# Antibody Fv variants against a PPC domain-containing protein

Target, a PPC domain-containing protein: MDYKRMKDILVIRVDRGEELIRNIEEVCKKENVQSGIIFGLGAVSKCIMGVFHVEEQKYYKNEMEGVFEITNLTGNVSRKDGEVYLHLHITLGDEKGNAFGGHCNEAWISATSEIFIITSEEVLDREFNSKVGLNTLKFS

Starting Fv, numbered sequentially along each chain: VH: QVQLVQSGAEVKKPGASVKVSCKAFGYRFRLHDIHWVRQAPGQGLEWVGWINPDMGITRYAQKFQGRVTMTRDTSISTAYMELSRLRSDDTAVYYCARDSTNVKDLDKDYWGQGTMVTVSS VL: DIQMTQSPSSVSASVGDRVTIACQASQSVKNYLNWYQQRPGKAPQLLIYKASNLVSGVPSRFSGSGSGTDFTLTINSLQPEDFATYYCQQRRYVLNTFGGGTKLEIK

Modelled complex:
């Protein structure tokens, strides 16, 4: 993995064999990112994604293995109890044009991935919302 | 092999705190929720709460609200349960258990060996 | 919190017998109901998930039925290794409540 800061924008290249979420988190920690918008694309051979069931307040996860394009990676970075907090959703495309998506838990890069983070120095916090069972954005 | 290994037995006085650890082996720690369940001597199972290790979300049984804190360290694949203001009726074996949340493994669960916590005056 | 009531609290039976254990929820848990087996001195093990789905490797003499508030675990043709305590657990609501347990003893 390598990355470059361009003023308020971080540009990250995640390389073959590397895990996407961990590498994005590492850069956000090293650069002390307080808040930001994340988007990207790439190719993966393995992905773990989940769908949240509100009634159970529980993720049900799918393990995807094969040849996939990352057609969309969208999310944000914020803070929870002073720690970097990533919230990323992913959409994968296969060779037949099928799409598979969910909350991205893990993604292993098969070729390359290109990630842009539009950063802000403003702190964006999260707090647990017991009604939905998720750490939701806190505006105060 | 999937395995949950808990910290050793603890003896505590009333009013103290205890922190039990649960180290996960043989699977991706962030993929499965961890439950904490206790069992007093000669008694049934009692659910204490759970943690989502990926997002850090926790939920606690009403009985333990304000006294229990569940945390994790994903870098060492370890979940923690801390119980404060201990009472003699907190004497129990405390288990951690992996929730079956992967759609490929929905019928699989794994339990730690249990940690005996004894609270005596 | 959802109350989970198991009956009977204990049962004595012989090898080869058929045993039925009941579990009742104070309100509907749909099919979000698990059954666990606990042998003396051991951690619990999942037998049945979502009311009726047998865990891989669990003998077919075990079966679960029911939905909503009333659930049953049935053991056909008891074997010596089946003498244990059995627990139901609701999983519909975040607060995953256990039943009080049913101890199955050899007669």
């Amino acid at each position: 993995m390598d990355y470059k800061r361009m003023k308020d924008i971080l540009v990250i290249r995640v390389d073959r064999g590397e895990e996407l979420i961990r590498n994005i988190e590492e850069v956000c920690k090293k650069e002390n990112v307080q808040s930001g918008i994340i988007f990207g694309l790439g190719a993966v051979s393995k992905c773990i994604m989940g769908v949240f069931h509100v009634e159970e307040q529980k993720y049900y996860k799918n393990e995807m293995e094969g040849v996939f394009e990352i057609t969309n990676l969208t999310g944000n970075v914020s803070r929870k109890d002073g720690e970097v907090y990533l919230h990323l959703h992913i959409t994968l495309g296969d060779e037949k044009g099928n799409a598979f998506g969910g909350h991205c838990n893990e993604a292993w890069i098969s070729a390359t991935s290109e990630i842009f983070i539009i950063t802000s120095e403003e702190v964006l916090d999260r707090e647990f919302n017991s009604k939905v069972g998720l750490n939701t954005l806190k505006f105060s | 092999q999937v395995q949950l290994v808990q910290s050793g037995a603890e003896v505590k006085k009333p009013g103290a705190s205890v922190k039990v650890s649960c180290k996960a082996f043989g699977y991706r720690f962030r993929l499965h929720d961890i439950h904490w369940v206790r069992q007093a001597p000669g008694q049934g199972l009692e659910w204490v709460g759970w943690i989502n290790p990926d997002m850090g979300i926790t939920r606690y049984a009403q009985k333990f609200q304000g006294r229990v804190t569940m945390t994790r360290d994903t870098s060492i694949s370890t979940a923690y349960m801390e119980l404060s203001r201990l009472r003699s009726d907190d004497t129990a074996v405390y288990y951690c258990a992996r929730d079956s949340t992967n759609v490929k493994d929905l019928d699989k669960d794994y339990w730690g060996q249990g940690t005996m916590v004894t609270v005596s005056s | 919190d959802i109350q989970m009531t198991q009956s009977p609290s204990s049962v004595s039976a012989s090898v080869g017998d058929r045993v039925t254990i009941a579990c009742q929820a104070s309100q509907s848990v749909k099919n979000y109901l698990n059954w666990y087996q606990q042998r003396p001195g051991k951690a619990p093990q999942l037998l049945i998930y979502k009311a009726s789905n047998l865990v891989s490797g669990v003998p077919s003499r075990f079966s679960g039925s029911g939905s909503g508030t009333d659930f049953t675990l049935t053991i056909n043709s008891l074997q010596p290794e089946d003498f244990a305590t059995y627990y139901c657990q609701q999983r519909r609501y975040v607060l995953n409540t256990f039943g009080g347990g049913t101890k199955l003893e050899i007669k």

All structures and binding outcomes described here are predicted by computation, and none has been measured.

## Light-chain edge and the target strand around K61

Light R92Y is predicted to be damaging. In the starting design, light R92 lies against target E55 and forms a salt bridge with it. Tyrosine cannot supply that positive charge, which may explain the result, although the variant yields no reliable pose.

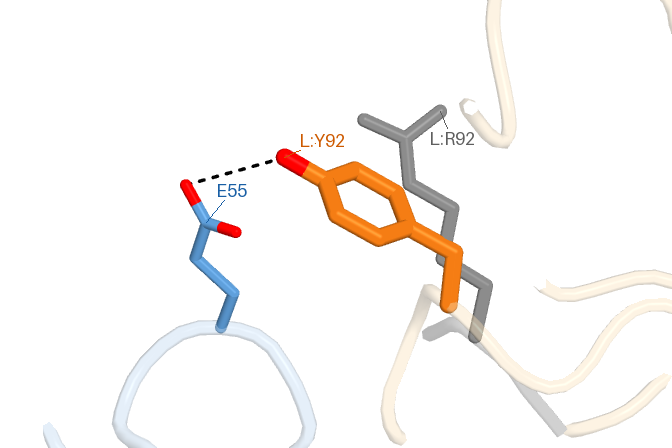
Light R92Y beside target E55, with the old side chain gray, the new one orange and target residues blue. Only one of the repeated predictions is pictured each time, with dashes for its possible hydrogen bonds; the text follows the consensus of the predictions, so the two can differ.

Computed binding goes down with heavy V103S. The valine rests on target Y60, K61 and N62 and shares a backbone hydrogen bond with K61. The serine cannot be placed with confidence, but its smaller, polar side chain probably covers this strand less well.

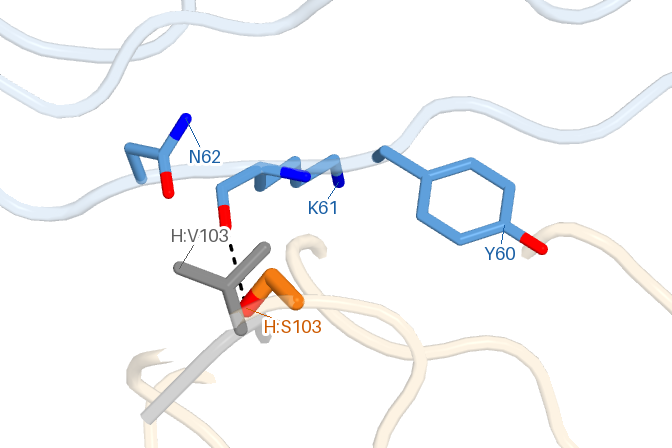
Heavy V103S with target Y60, K61 and N62.

Heavy L31V/R59Y lowers predicted affinity. Heavy L31 touches target I48 and makes a backbone hydrogen bond to K61, while heavy R59 lies on target F128 and hydrogen-bonds to Q57 and the S130 backbone. The variant's pose is uncertain, and either edit could be responsible.

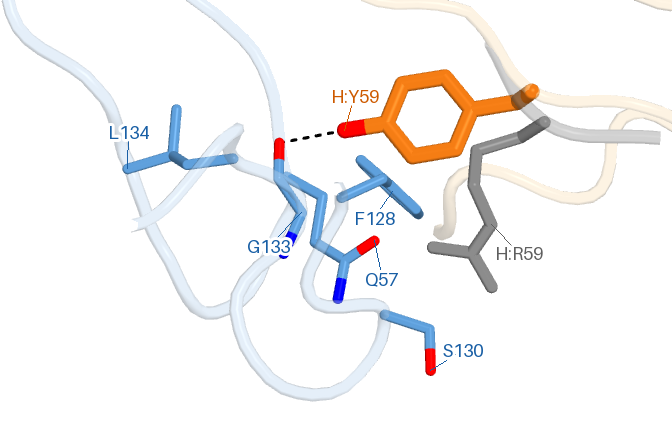
Heavy R59Y among target Q57, F128, S130, G133 and L134.

The modelled interface deteriorates with heavy L31R. No dependable pose emerges, but a long, charged side chain is plausibly a poor substitute for leucine against nonpolar target I48. The starting design remains the parent.

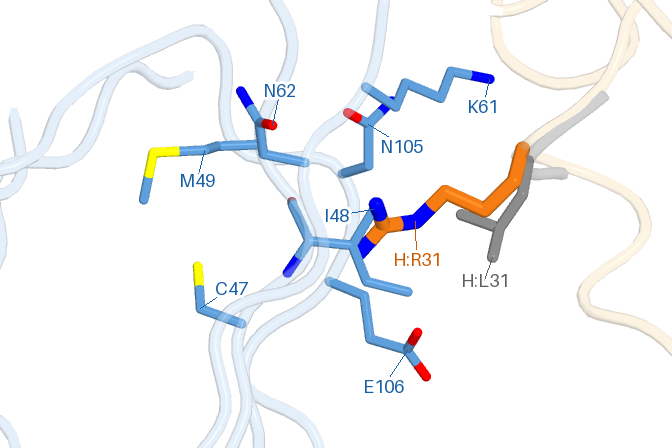
Heavy L31R, overlaid on the parent's pose, near target I48, K61 and N105.

## CDR-H2 and the CDR3 loops

With heavy M55E, computed binding goes up sharply, and this variant becomes the parent. The methionine sits against target Y59, whereas the glutamate hydrogen-bonds to target Y85 and N135. Engaging this neighbouring patch appears to outweigh the loss of packing between heavy R59 and target F128, though it need not be the charge that matters.

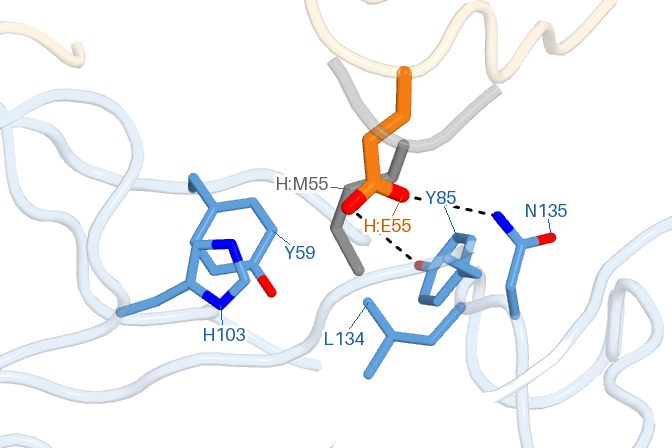
Heavy M55E with target Y59, Y85 and N135.

Heavy N102F/light V94G is predicted to be strongly advantageous, and both edits are carried forward. In the parent, heavy N102 contacts target K58 and Y60 and hydrogen-bonds to the backbone of Y59 and K61. Phenylalanine instead spreads over target I48, K61, N62 and E63, plausibly burying more nonpolar surface. Light G94 gives up the valine's packing against target Q57 and only grazes that region.

Elsewhere, heavy R59 regains target F128, heavy S100 adds a backbone hydrogen bond to target K58, and light K30 settles against target E55. The benefit cannot be assigned to either edit alone.

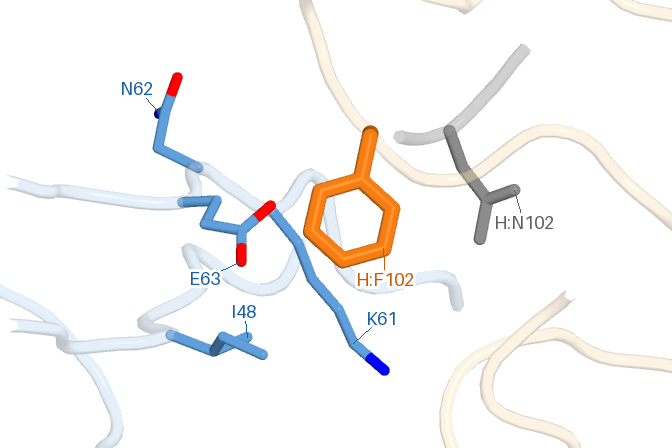
Heavy N102F, with the old binder overlaid on the new pose, beside target I48, K61, N62 and E63.

Predicted affinity is much lower for heavy D99F. The aspartate forms a salt bridge with target K58, while the phenylalanine finds no stable partner on the target. K58 picks up contacts with heavy D33 and W50 but loses its hydrogen bond to heavy S100. These substitute contacts apparently cannot replace an acid at heavy position 99.

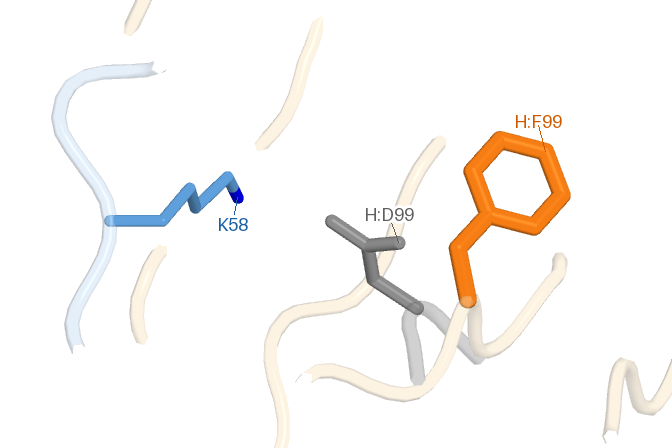
Heavy D99F and target K58.

Heavy F102G/light R91Y brings computed binding down. Glycine makes a backbone hydrogen bond with target K61 but forfeits all of the ring's packing, and heavy E55 loses its hydrogen bond to target N135. Light Y91 leans on target E56 and removes a positive charge from beside target K58. Lost packing may outweigh that relief, but the two edits are not separated.

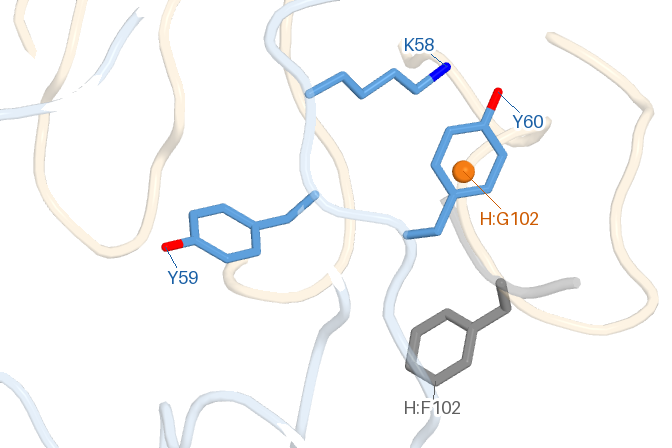
Heavy F102G, with the old binder overlaid on the new pose, near target K58, Y59 and Y60.

## The target's acidic loop and Y85 patch

Under light Y32H/R92P, the modelled interface deteriorates markedly. Light Y32 covers target E55 and E56, whereas histidine reaches only E56. Proline removes the salt bridge from light R92 to target E55 and may also constrain CDR-L3. Together with light R92Y, this suggests that the charge pair matters, although the histidine may contribute.

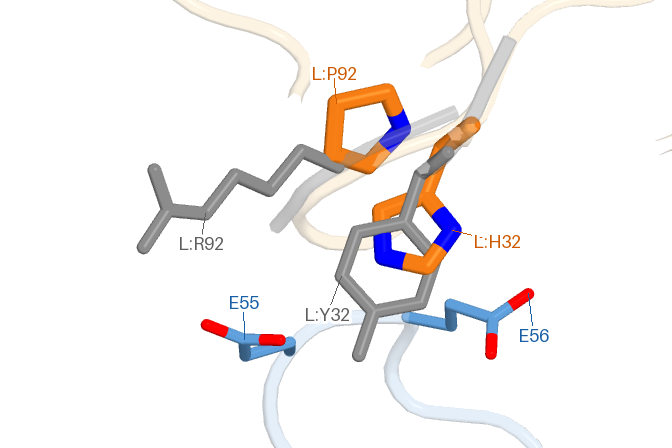
Light Y32H/R92P facing target E55 and E56.

Heavy E55F/light Y32F raises predicted affinity and becomes the parent. Heavy F55 keeps the packing against target Y85 without the glutamate's hydrogen bonds, so these seem dispensable when an aromatic ring occupies the site. Light F32 covers target E55 and E56 just as tyrosine does. Heavy L31 also gains contact with target N105, and heavy S100 adds a hydrogen bond to target K58. Each edit's share is unresolved.

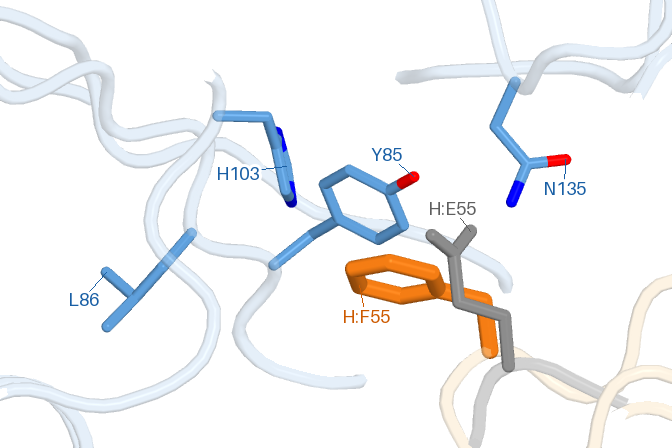
Heavy E55F with target Y85, L86, H103 and N135.

## Heavy-chain contacts around target E106 and Q57–N62

Heavy R28D/V103P is predicted to be severely damaging. The aspartate turns a salt bridge with target E106 into an encounter between like charges. Proline, which has no amide hydrogen, loses the valine's backbone hydrogen bond with target K61 along with its packing on Y60 and N62. Nearby, heavy S100 and T101 each lose a hydrogen bond to the same strand. Both edits are plausible causes.

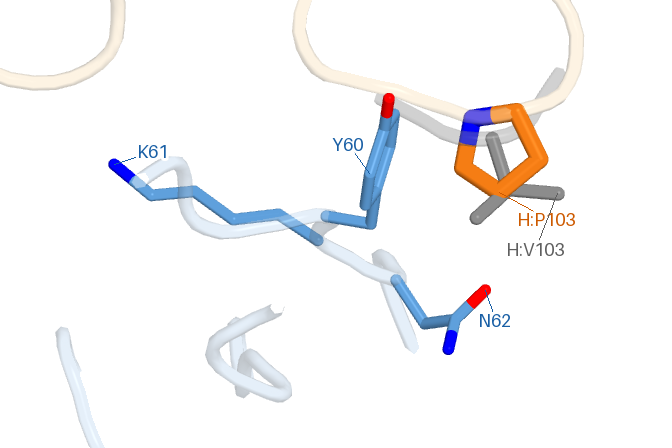
Heavy V103P against target Y60, K61 and N62.

Heavy N52K is predicted to be tolerated, with binding about unchanged. The asparagine has no persistent target contact, whereas lysine hydrogen-bonds to the backbone of target Q57, and heavy R59 reaches the backbone of target S130. The contacts do not explain why these added bonds bring no benefit, and the edit is not kept.

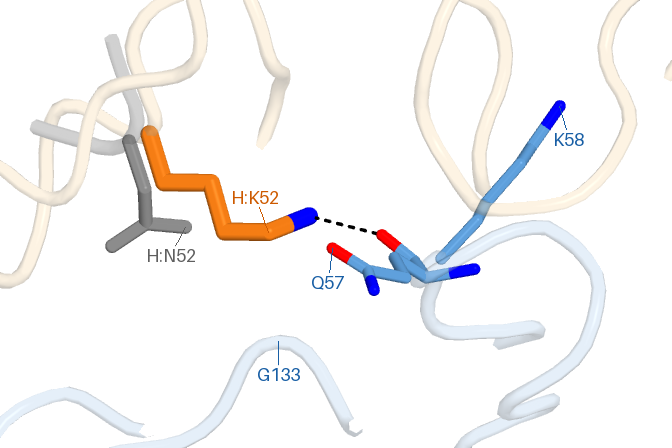
Heavy N52K near target Q57, K58 and G133.

Computed binding goes down steeply for heavy R28S/D99L. Serine offers target E106 a hydrogen bond in place of arginine's packing and salt bridge, and leucine abandons the salt bridge with target K58. Heavy S100 and T101 lose hydrogen bonds to target K58 and Y59. As with heavy D99F, heavy D33 pairs with target K58, again apparently without making up the deficit.

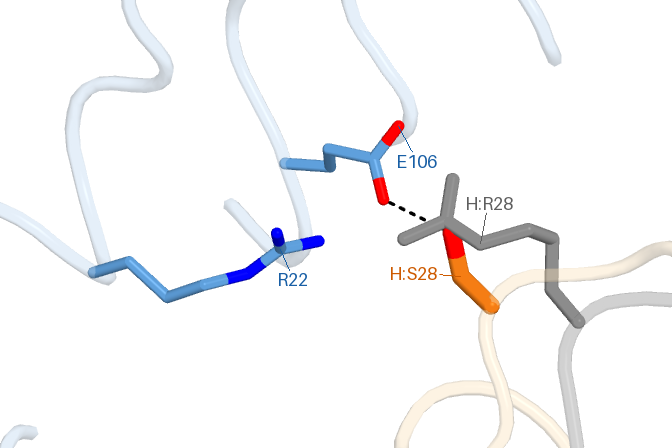
Heavy R28S with target R22 and E106.

## Packing around CDR-H3 and its flanks

Heavy F102L/light F32L gives lower predicted affinity. Heavy L102 touches target K61 and E63 but misses I48 and N62, which the ring covers in the parent. Light L32 still meets target E55 and E56. The smaller side chains probably bury less surface, and a new salt bridge from light R91 to target E56 does not appear to compensate.

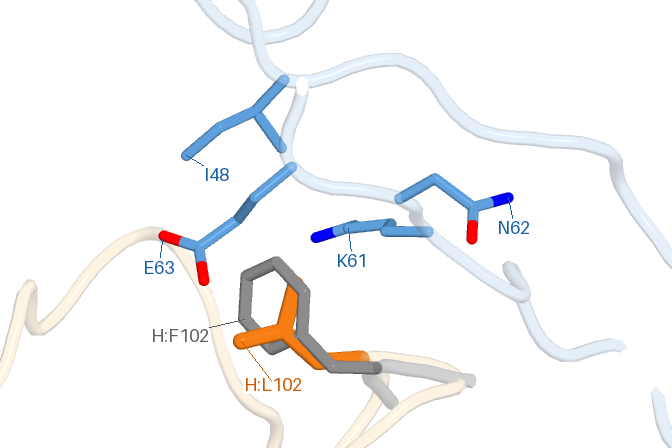
Heavy F102L beside target I48, K61, N62 and E63.

The modelled interface deteriorates substantially with heavy R59H/light R91N. Histidine preserves the hydrogen bond to target Q57 but loses the arginine's contact with F128. Light N91 removes the like charge near target K58, yet only skims E55 and E56. Heavy S100 and T101 also lose hydrogen bonds. Neither variant that replaces light R91 helps, but each carries a second edit that may mask its effect.

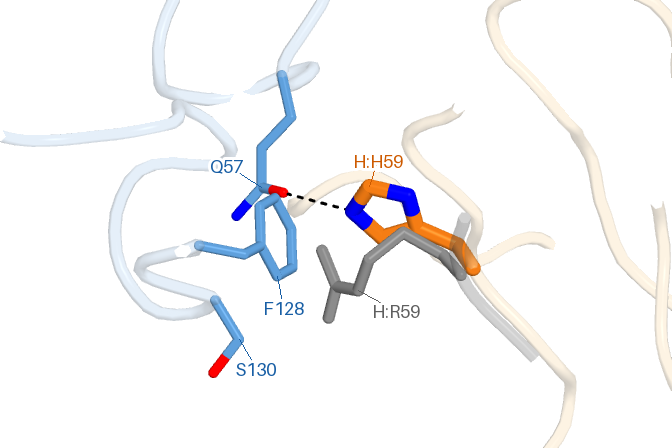
Heavy R59H with target Q57, F128 and S130.

Heavy L106P/D107E leaves computed binding essentially level. Proline drops the leucine's contact with target Y60, and glutamate just brushes target K58, where the aspartate has no lasting contact. Light K50 trades packing on target Y60 for a salt bridge with E56, which may offset the losses. The parent is retained.

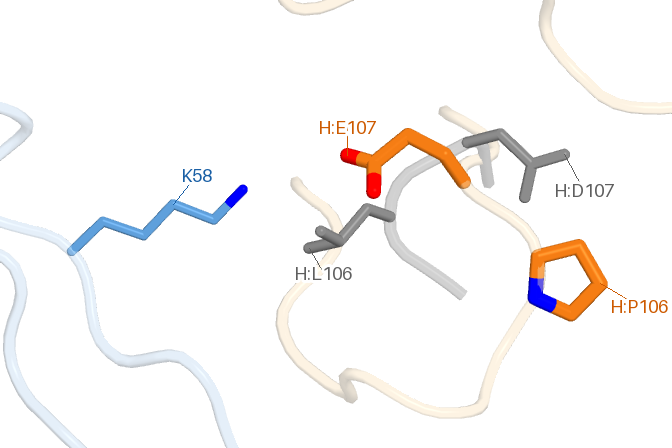
Heavy L106P/D107E, with the old binder overlaid on the new pose, near target K58.

## The interface as a whole

The best design carries heavy M55F/N102F and light Y32F/V94G. Its predicted affinity is much higher than that of the starting design, and its interface is modelled with confidence.

Its sequence: VH: QVQLVQSGAEVKKPGASVKVSCKAFGYRFRLHDIHWVRQAPGQGLEWVGWINPDFGITRYAQKFQGRVTMTRDTSISTAYMELSRLRSDDTAVYYCARDSTFVKDLDKDYWGQGTMVTVSS VL: DIQMTQSPSSVSASVGDRVTIACQASQSVKNFLNWYQQRPGKAPQLLIYKASNLVSGVPSRFSGSGSGTDFTLTINSLQPEDFATYYCQQRRYGLNTFGGGTKLEIK

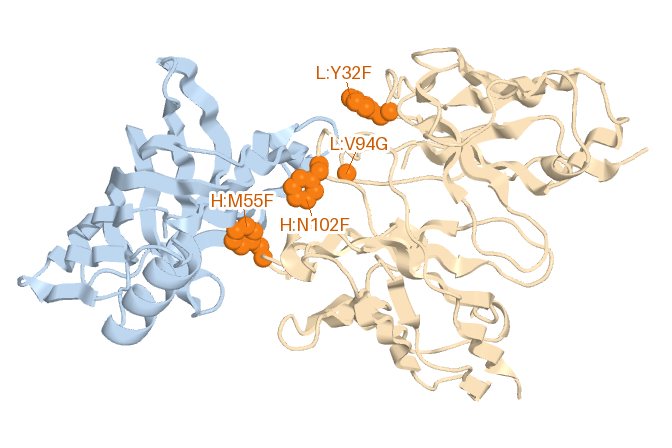
The whole final complex, with the target pale blue, the binder pale orange and side chains that differ from the start as orange spheres.

The predictions favor a CDR-H3 that hydrogen-bonds along the target strand from K58 to K61, with valine at heavy 103 and an aromatic ring at heavy 102 reaching target I48. They also favor complementary charges: heavy D99 for target K58, light R92 for target E55 and, less directly tested, heavy R28 for target E106. Paired edits support phenylalanine at heavy 55 against target Y85, phenylalanine at light 32 over the acidic loop, and arginine at heavy 59 on target F128. Leucine suits heavy 31, light 94 can be glycine, and heavy 52, 106 and 107 accept the substitutions tried.

The predictions disfavor removing or reversing those charges, shrinking the aromatic side chains, placing arginine at heavy 31, and putting serine or proline at heavy 103.